# Side-chain substitutions in a minibinder against a phage tail terminator protein

The target was a phage tail terminator family protein from Anaerotignum, possibly a single domain of it.

Target sequence: MADIGTAVAGFTDILESEFDIPVIDKDIEEDFPRPAFIIQTENITHDRIGLYPHDNFDLEIYYFSPNRYSGYADLYGIMQRIQELLSVDRVTFPDGYMIPTEEQDYALDRKDMTLKVTVNVDMVHPYTEPEGELMEVLNDRIKGYEKEG

The site lay across several strands, their adjoining loops and a helical stretch near the target's C-terminus. It mixed nonpolar side chains, such as Ile49 and Val124, with charged ones, such as Asp89 and Arg90. The binder was a helical miniprotein of 93 residues.

Starting binder: DIYDQDLSPRQRKQLEIFMYPIESVYKNTPKEELSYKDAKILKDIAAYYVLGYNKDQIYKALGLSPKKFKRLYKIFLIIMQLVDIEMPKYDAN

Folding the sequences together gives this model.
Amino acid sequence: MADIGTAVAGFTDILESEFDIPVIDKDIEEDFPRPAFIIQTENITHDRIGLYPHDNFDLEIYYFSPNRYSGYADLYGIMQRIQELLSVDRVTFPDGYMIPTEEQDYALDRKDMTLKVTVNVDMVHPYTEPEGELMEVLNDRIKGYEKEG
Amino acid sequence: DIYDQDLSPRQRKQLEIFMYPIESVYKNTPKEELSYKDAKILKDIAAYYVLGYNKDQIYKALGLSPKKFKRLYKIFLIIMQLVDIEMPKYDAN
Repeated sequence: MADIGTAVAGFTDILESEFDIPVIDKDIEEDFPRPAFIIQTENITHDRIGLYPHDNFDLEIYYFSPNRYSGYADLYGIMQRIQELLSVDRVTFPDGYMIPTEEQDYALDRKDMTLKVTVNVDMVHPYTEPEGELMEVLNDRIKGYEKEG
Repeated sequence: DIYDQDLSPRQRKQLEIFMYPIESVYKNTPKEELSYKDAKILKDIAAYYVLGYNKDQIYKALGLSPKKFKRLYKIFLIIMQLVDIEMPKYDAN
């Protein structure tokens, strides 16, 4: 069901619902209007938990304050609101999908008036049995259906 | 223990939803990475969670080292994700 892009989209929706601040698709080194959020992913790994495919990655949320010279209060305000938004074991998206958000790191850059939030994300994916075995189970259930009483 | 003394019949039914994916992950993970003791602790975490304990309360109840608890609690959060995506929904009976 979900992949890393789905997680990014979900956090984008959460941020856009909480803040009247655009989440933009730009490199953090580019020029763009402020205020803005940028979401990036880093350190992506893929392995398994038991039989389930598992991705782990750092989801990085950047906030760029419009007050480049005196915006420190703005950064603290945004940080507090994000802390409240993410102060749960998991973030739940509208379709019931959940992402663990246990650990968050906050870094303020006073030189550029930027807040960086890092969330280490785990995503597990469905384990699918070999297709042949699934077809045998389905065929048995079709043949085995009961008359309605 | 926690399961027998503190859980209502409804809560025990809720706990059973977690037992299946915990057992599945345990059986299919090398013992060096997830031991029998770890699996039992995961079941205890699930029981406290069903009782309504938050993370800090569960940590205090278990008496584990911070490092061991952090590792196992992260696995429990993954188990919760597995419950949502792999387990059939139960009908209300």

All structures and changes in binding described here were predicted by computer, and none was measured. Each candidate was made from, and compared with, the current lead, which at first was the starting binder.

## T29Q and K55D

Binder Thr29, in a loop, hydrogen-bonded to the backbone of target Gly50, while Lys55 in helix 3 formed a salt bridge with target Glu102. With both replaced, the candidate scored far below the current lead and had no reliable predicted position on the target. Aspartate may have repelled Glu102, although the lost threonine bond could also have mattered.

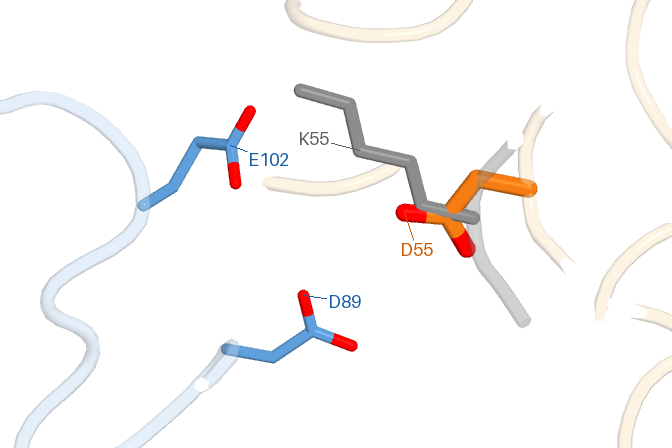
K55D is overlaid on the lead's pose near target Asp89 and Glu102, with the old side chain gray, the new one orange and target residues blue. These views use one predicted model apiece and draw its polar contacts as dashes; the text follows the consensus of the predictions, so the two can differ.

## K55E and L77T

Binder Lys55 again gave up its positive charge beside target Glu102, and Leu77 in helix 4, which lay against target Asp89 and Pro100, became threonine. The modelled interaction got much weaker, and no dependable complex emerged. Either charge repulsion or the smaller, more polar side chain at 77 could have been responsible.

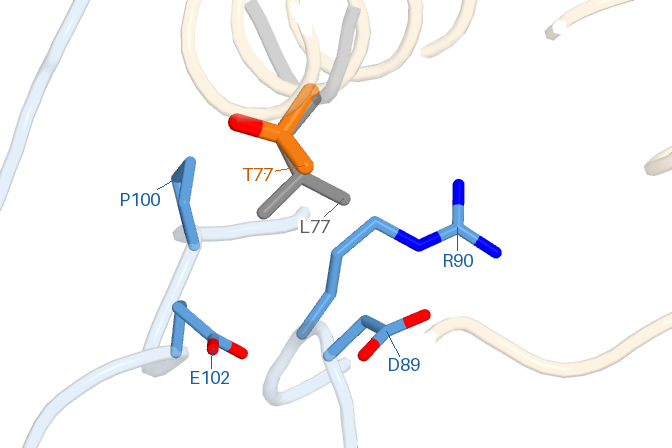
L77T is overlaid on the lead's pose near target Asp89, Arg90, Pro100 and Glu102.

## Q81Y

Binder Gln81, in helix 4, hydrogen-bonded to the target backbone at Met98, Asp122 and Val124, and rested against Met123 and Val124. Tyrosine here made the binder far less likely to bind, by the model, and left its placement uncertain. This substitution came alone, so the loss belonged to position 81. A glutamine amide both donates and accepts hydrogen bonds, and a bulky phenol probably could not reproduce that fit.

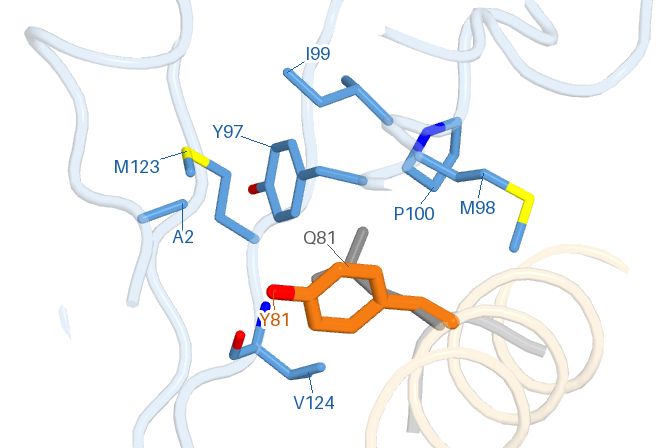
Q81Y is overlaid on the lead's pose among target Tyr97, Met98, Pro100, Met123 and Val124.

## S65E and I85Q

Binder Ser65, in a loop, had no consistent partner, whereas Ile85 in helix 4 covered target Val124, His125 and Pro126. The candidate came out far behind in the prediction, without a trustworthy pose. A polar amide on that largely nonpolar patch was the likelier cause, though it was not tested separately.

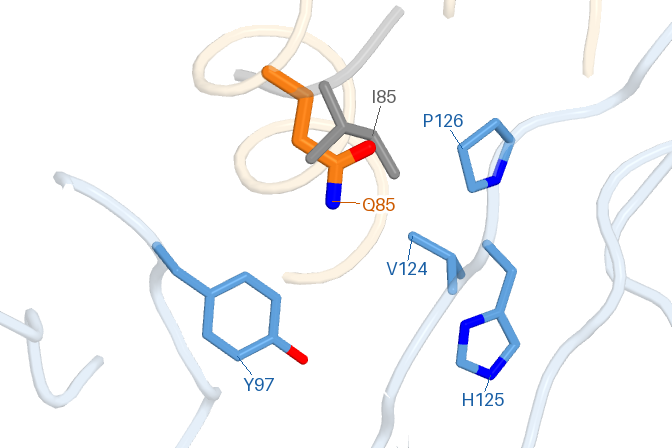
I85Q is overlaid on the lead's pose beside target Tyr97, Val124, His125 and Pro126.

## T29S, K55H and Q81D

These substitutions altered the binder's polar links to the target: Thr29 to Gly50, Lys55 to Glu102, and Gln81 to the backbone around Val124. The result was expected to be a much weaker binder and could not be placed with confidence. Aspartate is shorter than glutamine and cannot donate hydrogen bonds when ionized, a plausible explanation that the other changes left unproven.

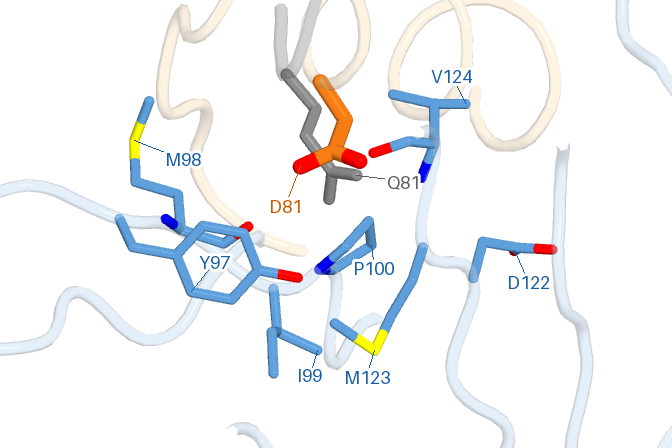
Q81D is overlaid on the lead's pose near target Met98, Asp122, Met123 and Val124.

## K70T, Q81M and I85Y

In binder helix 4, Lys70 paired with target Glu103, Gln81 bonded to the target backbone, and Ile85 sat against target Val124 to Pro126. This candidate scored far below the current lead, with no settled binding geometry. Methionine resembles glutamine in size but lacks its amide, so lost hydrogen bonds may have contributed, alongside the missing salt bridge and the extra bulk at 85.

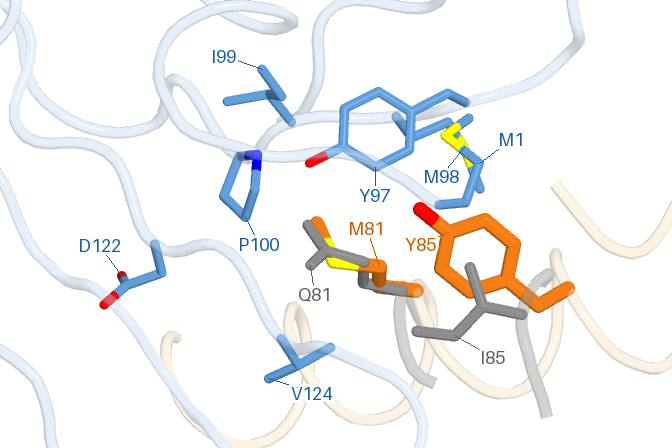
Q81M and I85Y are overlaid on the lead's pose near target Tyr97, Met98, Asp122 and Val124.

## K55Y and E86I

Binder Lys55 paired with target Glu102, and Glu86 in helix 4 touched target Tyr52 and Pro126 while hydrogen-bonding to the backbone of Tyr127. By the model, binding became far less likely, and no convincing pose remained. Both substitutions removed charged partners for polar target groups, so either might have caused the drop.

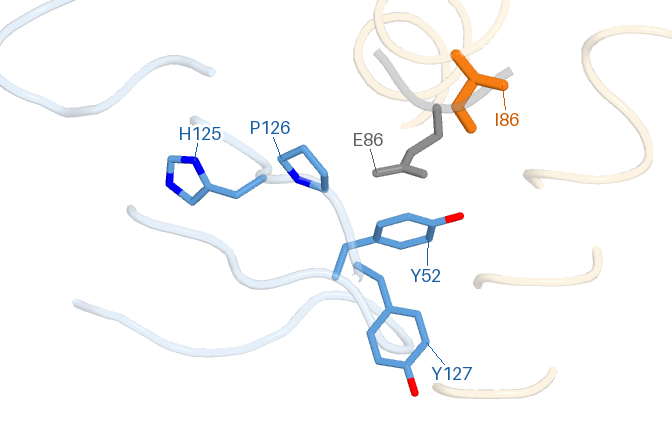
E86I is overlaid on the lead's pose beside target Tyr52, His125, Pro126 and Tyr127.

## N28L, T29V and K74Y

Binder Asn28 lay against target Gly50 and Leu51, and Thr29 bonded to Gly50. In helix 4, Lys74 hydrogen-bonded to target Asn120 and paired with Asp122. The prediction put the candidate far behind and gave it no firm position. Valine lacks threonine's hydroxyl and tyrosine lacks lysine's charge, so the added hydrophobic surface may have been a poor trade.

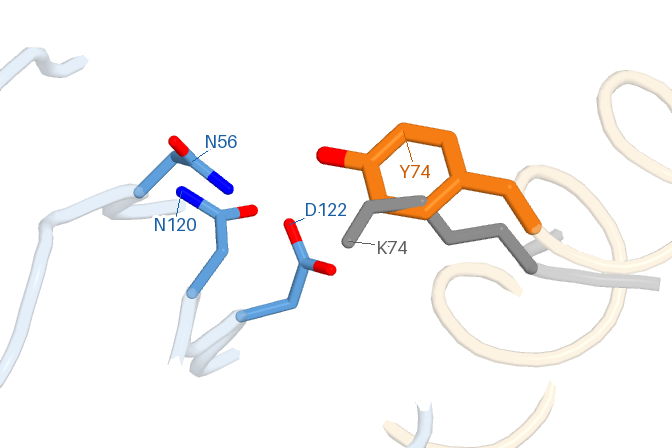
K74Y is overlaid on the lead's pose near target Asn56, Asn120 and Asp122.

## M80R

Binder Met80, in helix 4, rested against target Arg90. With arginine in its place the modelled interaction got stronger, and the candidate became the current lead.

Arg80 still lay against Arg90 and now formed a salt bridge with target Asp89. That pairing apparently outweighed both the nearby like charge and the packing lost between binder Lys55 and target Glu102 and between binder Gln81 and target Met123.

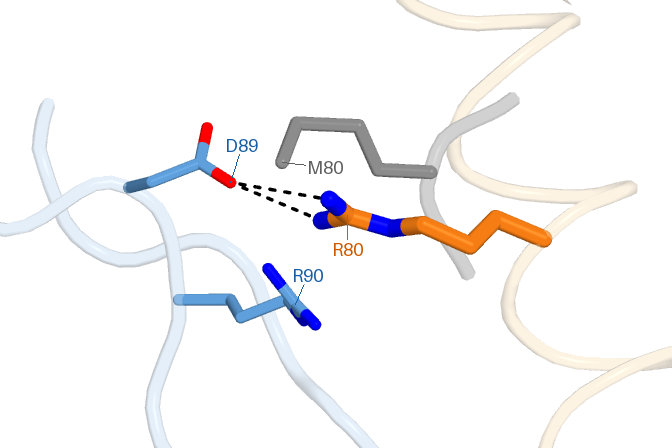
M80R is shown beside target Asp89 and Arg90.

## P21Y and I78L

Binder Pro21, in helix 1, only grazed target Tyr52, while Ile78 in helix 4 contacted target Ile49, Asp122 and Val124. The candidate scored above the current lead, and both substitutions were carried forward.

The binder shifted on the target. Tyr21 settled against target Tyr52, binder Ser24 hydrogen-bonded to the same residue, and Leu78 extended its reach to target His54. Binder Gln81 regained target Met123 but lost its bond to Met98 and its packing against Val124, and binder Leu77 left target Pro100. Fuller aromatic packing, removal of a helical proline or leucine's different branching could each have helped.

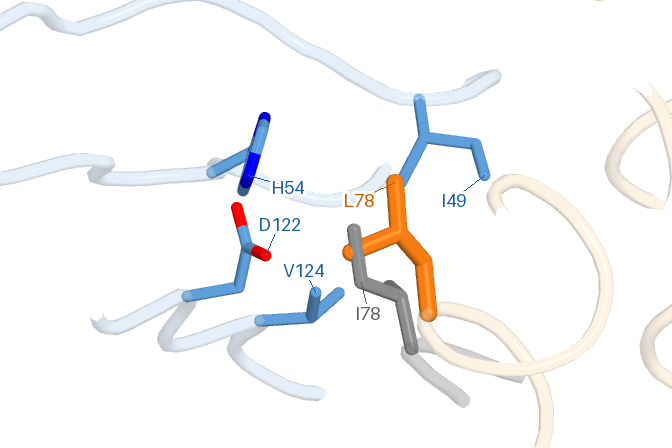
I78L is shown among target Ile49, His54, Asp122 and Val124.

## L78F and I85T

Binder Leu78 sat among target Ile49, His54, Asp122 and Val124, and Ile85 now lay against target Tyr97 and Pro126. The candidate was expected to bind much more weakly and had no credible pose. Phenylalanine may have crowded its pocket, or threonine may have offered too little nonpolar surface.

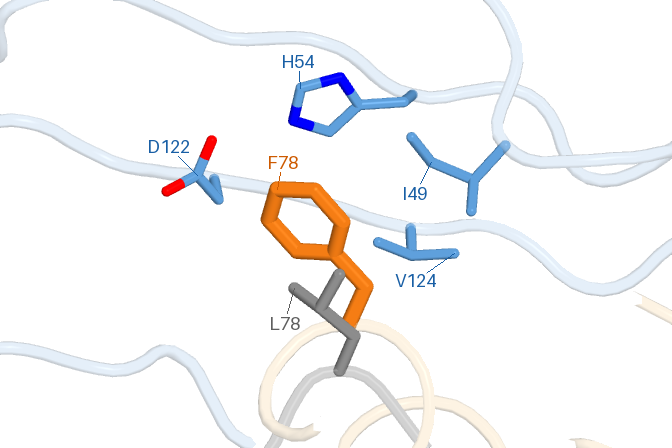
L78F is shown among target Ile49, His54, Asp122 and Val124.

## Q14K, S65K and P88A

Binder Gln14 in helix 1, Ser65 in a loop and Pro88 in helix 4 all lacked a lasting target contact. The candidate came out ahead in the prediction and became the current lead, with all three substitutions kept.

Neither lysine found a regular partner, and Ala88 merely brushed target Gly96, so the contacts did not explain the gain. A more regular helix or longer-range electrostatics remained possibilities.

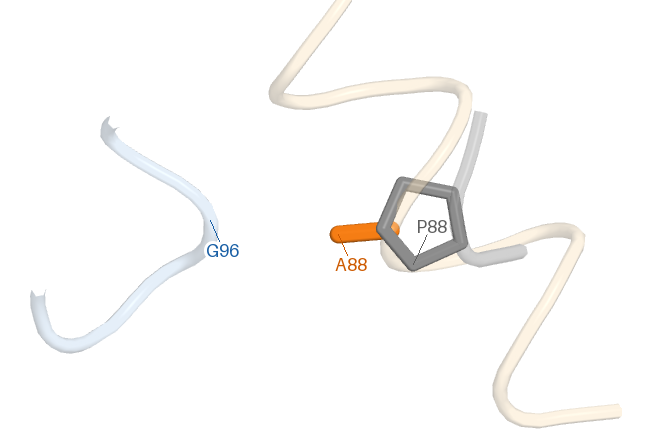
P88A is shown near target Gly96.

## I17K and L82A

Binder Ile17, in helix 1, made slight contact with target Leu138, while Leu82 in helix 4 nestled against target Tyr52, Val124 and Pro126. The modelled interaction weakened sharply, leaving the pose in doubt. Alanine probably left a gap in the interface, though a charge near Leu138 could have added to the penalty.

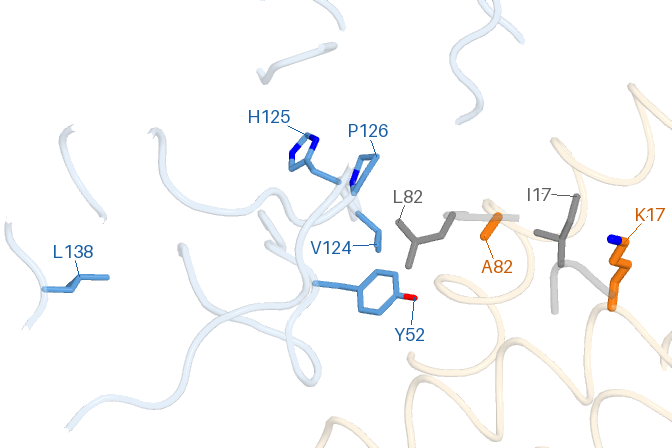
L82A and I17K are shown with target Tyr52, Val124, His125, Pro126 and Leu138.

## K43R, R80K and L82M

Binder Lys43, in helix 2, leaned on target Tyr145. Arg80 paired with target Asp89, and Leu82 contacted target Tyr52, Val124 and Pro126. The candidate was far less likely to bind, by the model, and no clear pose was found. Each substitution preserved charge or hydrophobicity, which suggested that shape and reach mattered at one or more of these positions.

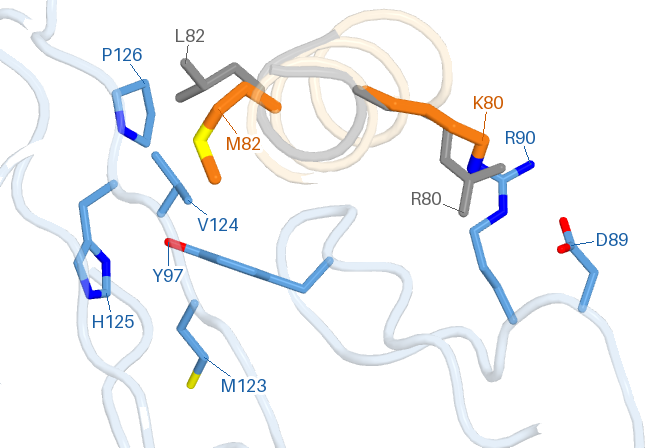
L82M and R80K are overlaid on the lead's pose near target Asp89, Arg90, Val124 and Pro126.

## D1E, I17V and E23W

Binder Asp1 had no regular partner. In helix 1, Ile17 grazed target Leu138 and Glu23 lay against target Arg141. The candidate scored about level with the current lead and was not adopted.

None of the new side chains held a steady contact, and binder Tyr20 lost its packing against Leu138. These particular contacts therefore seemed to contribute little.

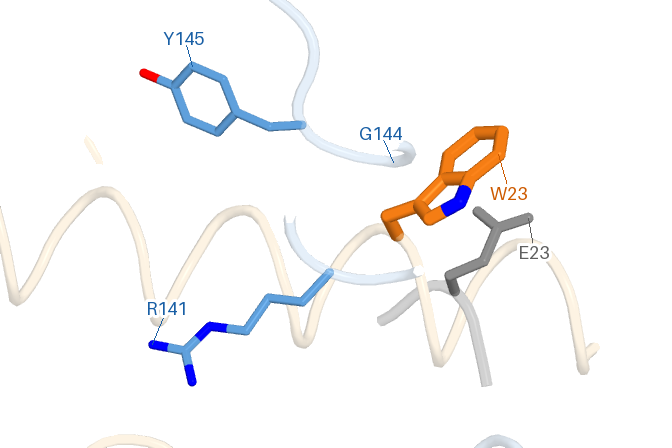
E23W is shown near target Arg141, Gly144 and Tyr145.

## E16L and M19L

Binder Glu16 and Met19, both in helix 1, touched target Ile142. The prediction was essentially unchanged with leucines at both positions, so the current lead stayed.

Leu16 contacted target Arg141 and Ile142, Leu19 moved to target Tyr145, and binder Ile17 packed more closely against target Leu138. Extra packing along this target helix apparently brought no net benefit.

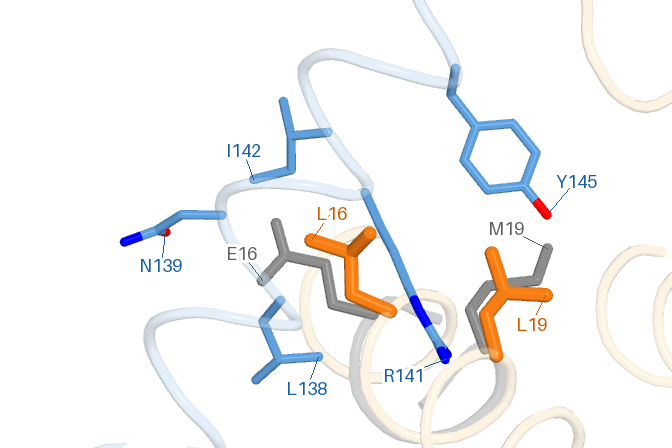
E16L and M19L are shown beside target Leu138, Arg141, Ile142 and Tyr145.

## L82M and D84E

Binder Leu82 lay against target Tyr52, Val124 and Pro126. Asp84, also in helix 4, formed a salt bridge with target Arg90 and touched Met98. The candidate came out behind in the prediction and was set aside.

Met82 kept leucine's partners, but Glu84 retained only Met98. Binder Tyr49 lost its hydrogen bond to Arg90, and binder Arg80 no longer packed against it. New contacts, from binder Tyr21, Lys55 and Arg80 to target Pro126, Glu102 and Met98 respectively, did not compensate. The longer acid may have disturbed the network around Arg90, although methionine's share was not isolated.

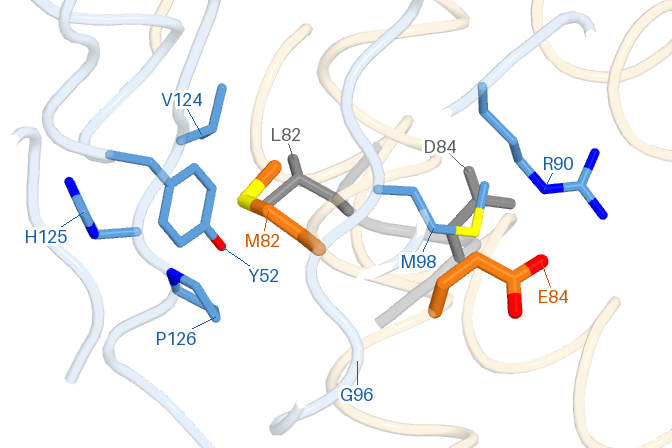
L82M and D84E are shown with target Tyr52, Arg90, Met98, Val124 and Pro126.

## The resulting design

The best design overall carried Q14K, P21Y, S65K, I78L, M80R and P88A. It was expected to be a much stronger binder than the starting sequence, and its interface was predicted with confidence.

Final binder: DIYDQDLSPRQRKKLEIFMYYIESVYKNTPKEELSYKDAKILKDIAAYYVLGYNKDQIYKALGLKPKKFKRLYKIFLLIRQLVDIEMAKYDAN

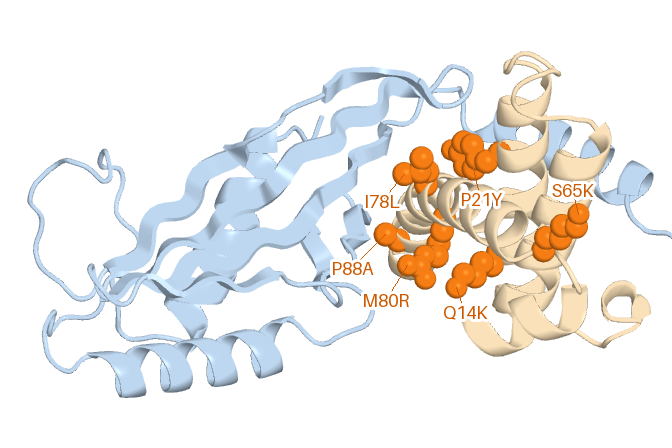
The final complex is shown with the target pale blue, the binder pale orange and the substituted side chains as orange spheres.

## What the predictions favored

Binder helix 4 supplied the core of the modelled interface. The predictions favored glutamine at 81, bonding to the target backbone at Asp122 and Val124, and arginine at 80, pairing with target Asp89. These were the only positions tested alone. Around them, the preferred pattern was aliphatic side chains at 78, 82 and 85, covering target Ile49, Tyr52, Tyr97, Val124 and Pro126, and a short acid at 84 facing target Arg90.

In helix 1, the favored arrangement gathered Tyr21, Ser24 and Val25 around target Tyr52. Binder positions 16, 19 and 23, facing the target's C-terminal helical stretch, appeared more tolerant.

The predictions most clearly disfavored replacing Gln81. On the weaker evidence of combined substitutions, they also argued against an aromatic ring at 78, alanine or methionine at 82, polar side chains at 85, a longer acid at 84, and removing charged side chains that had partners on the target.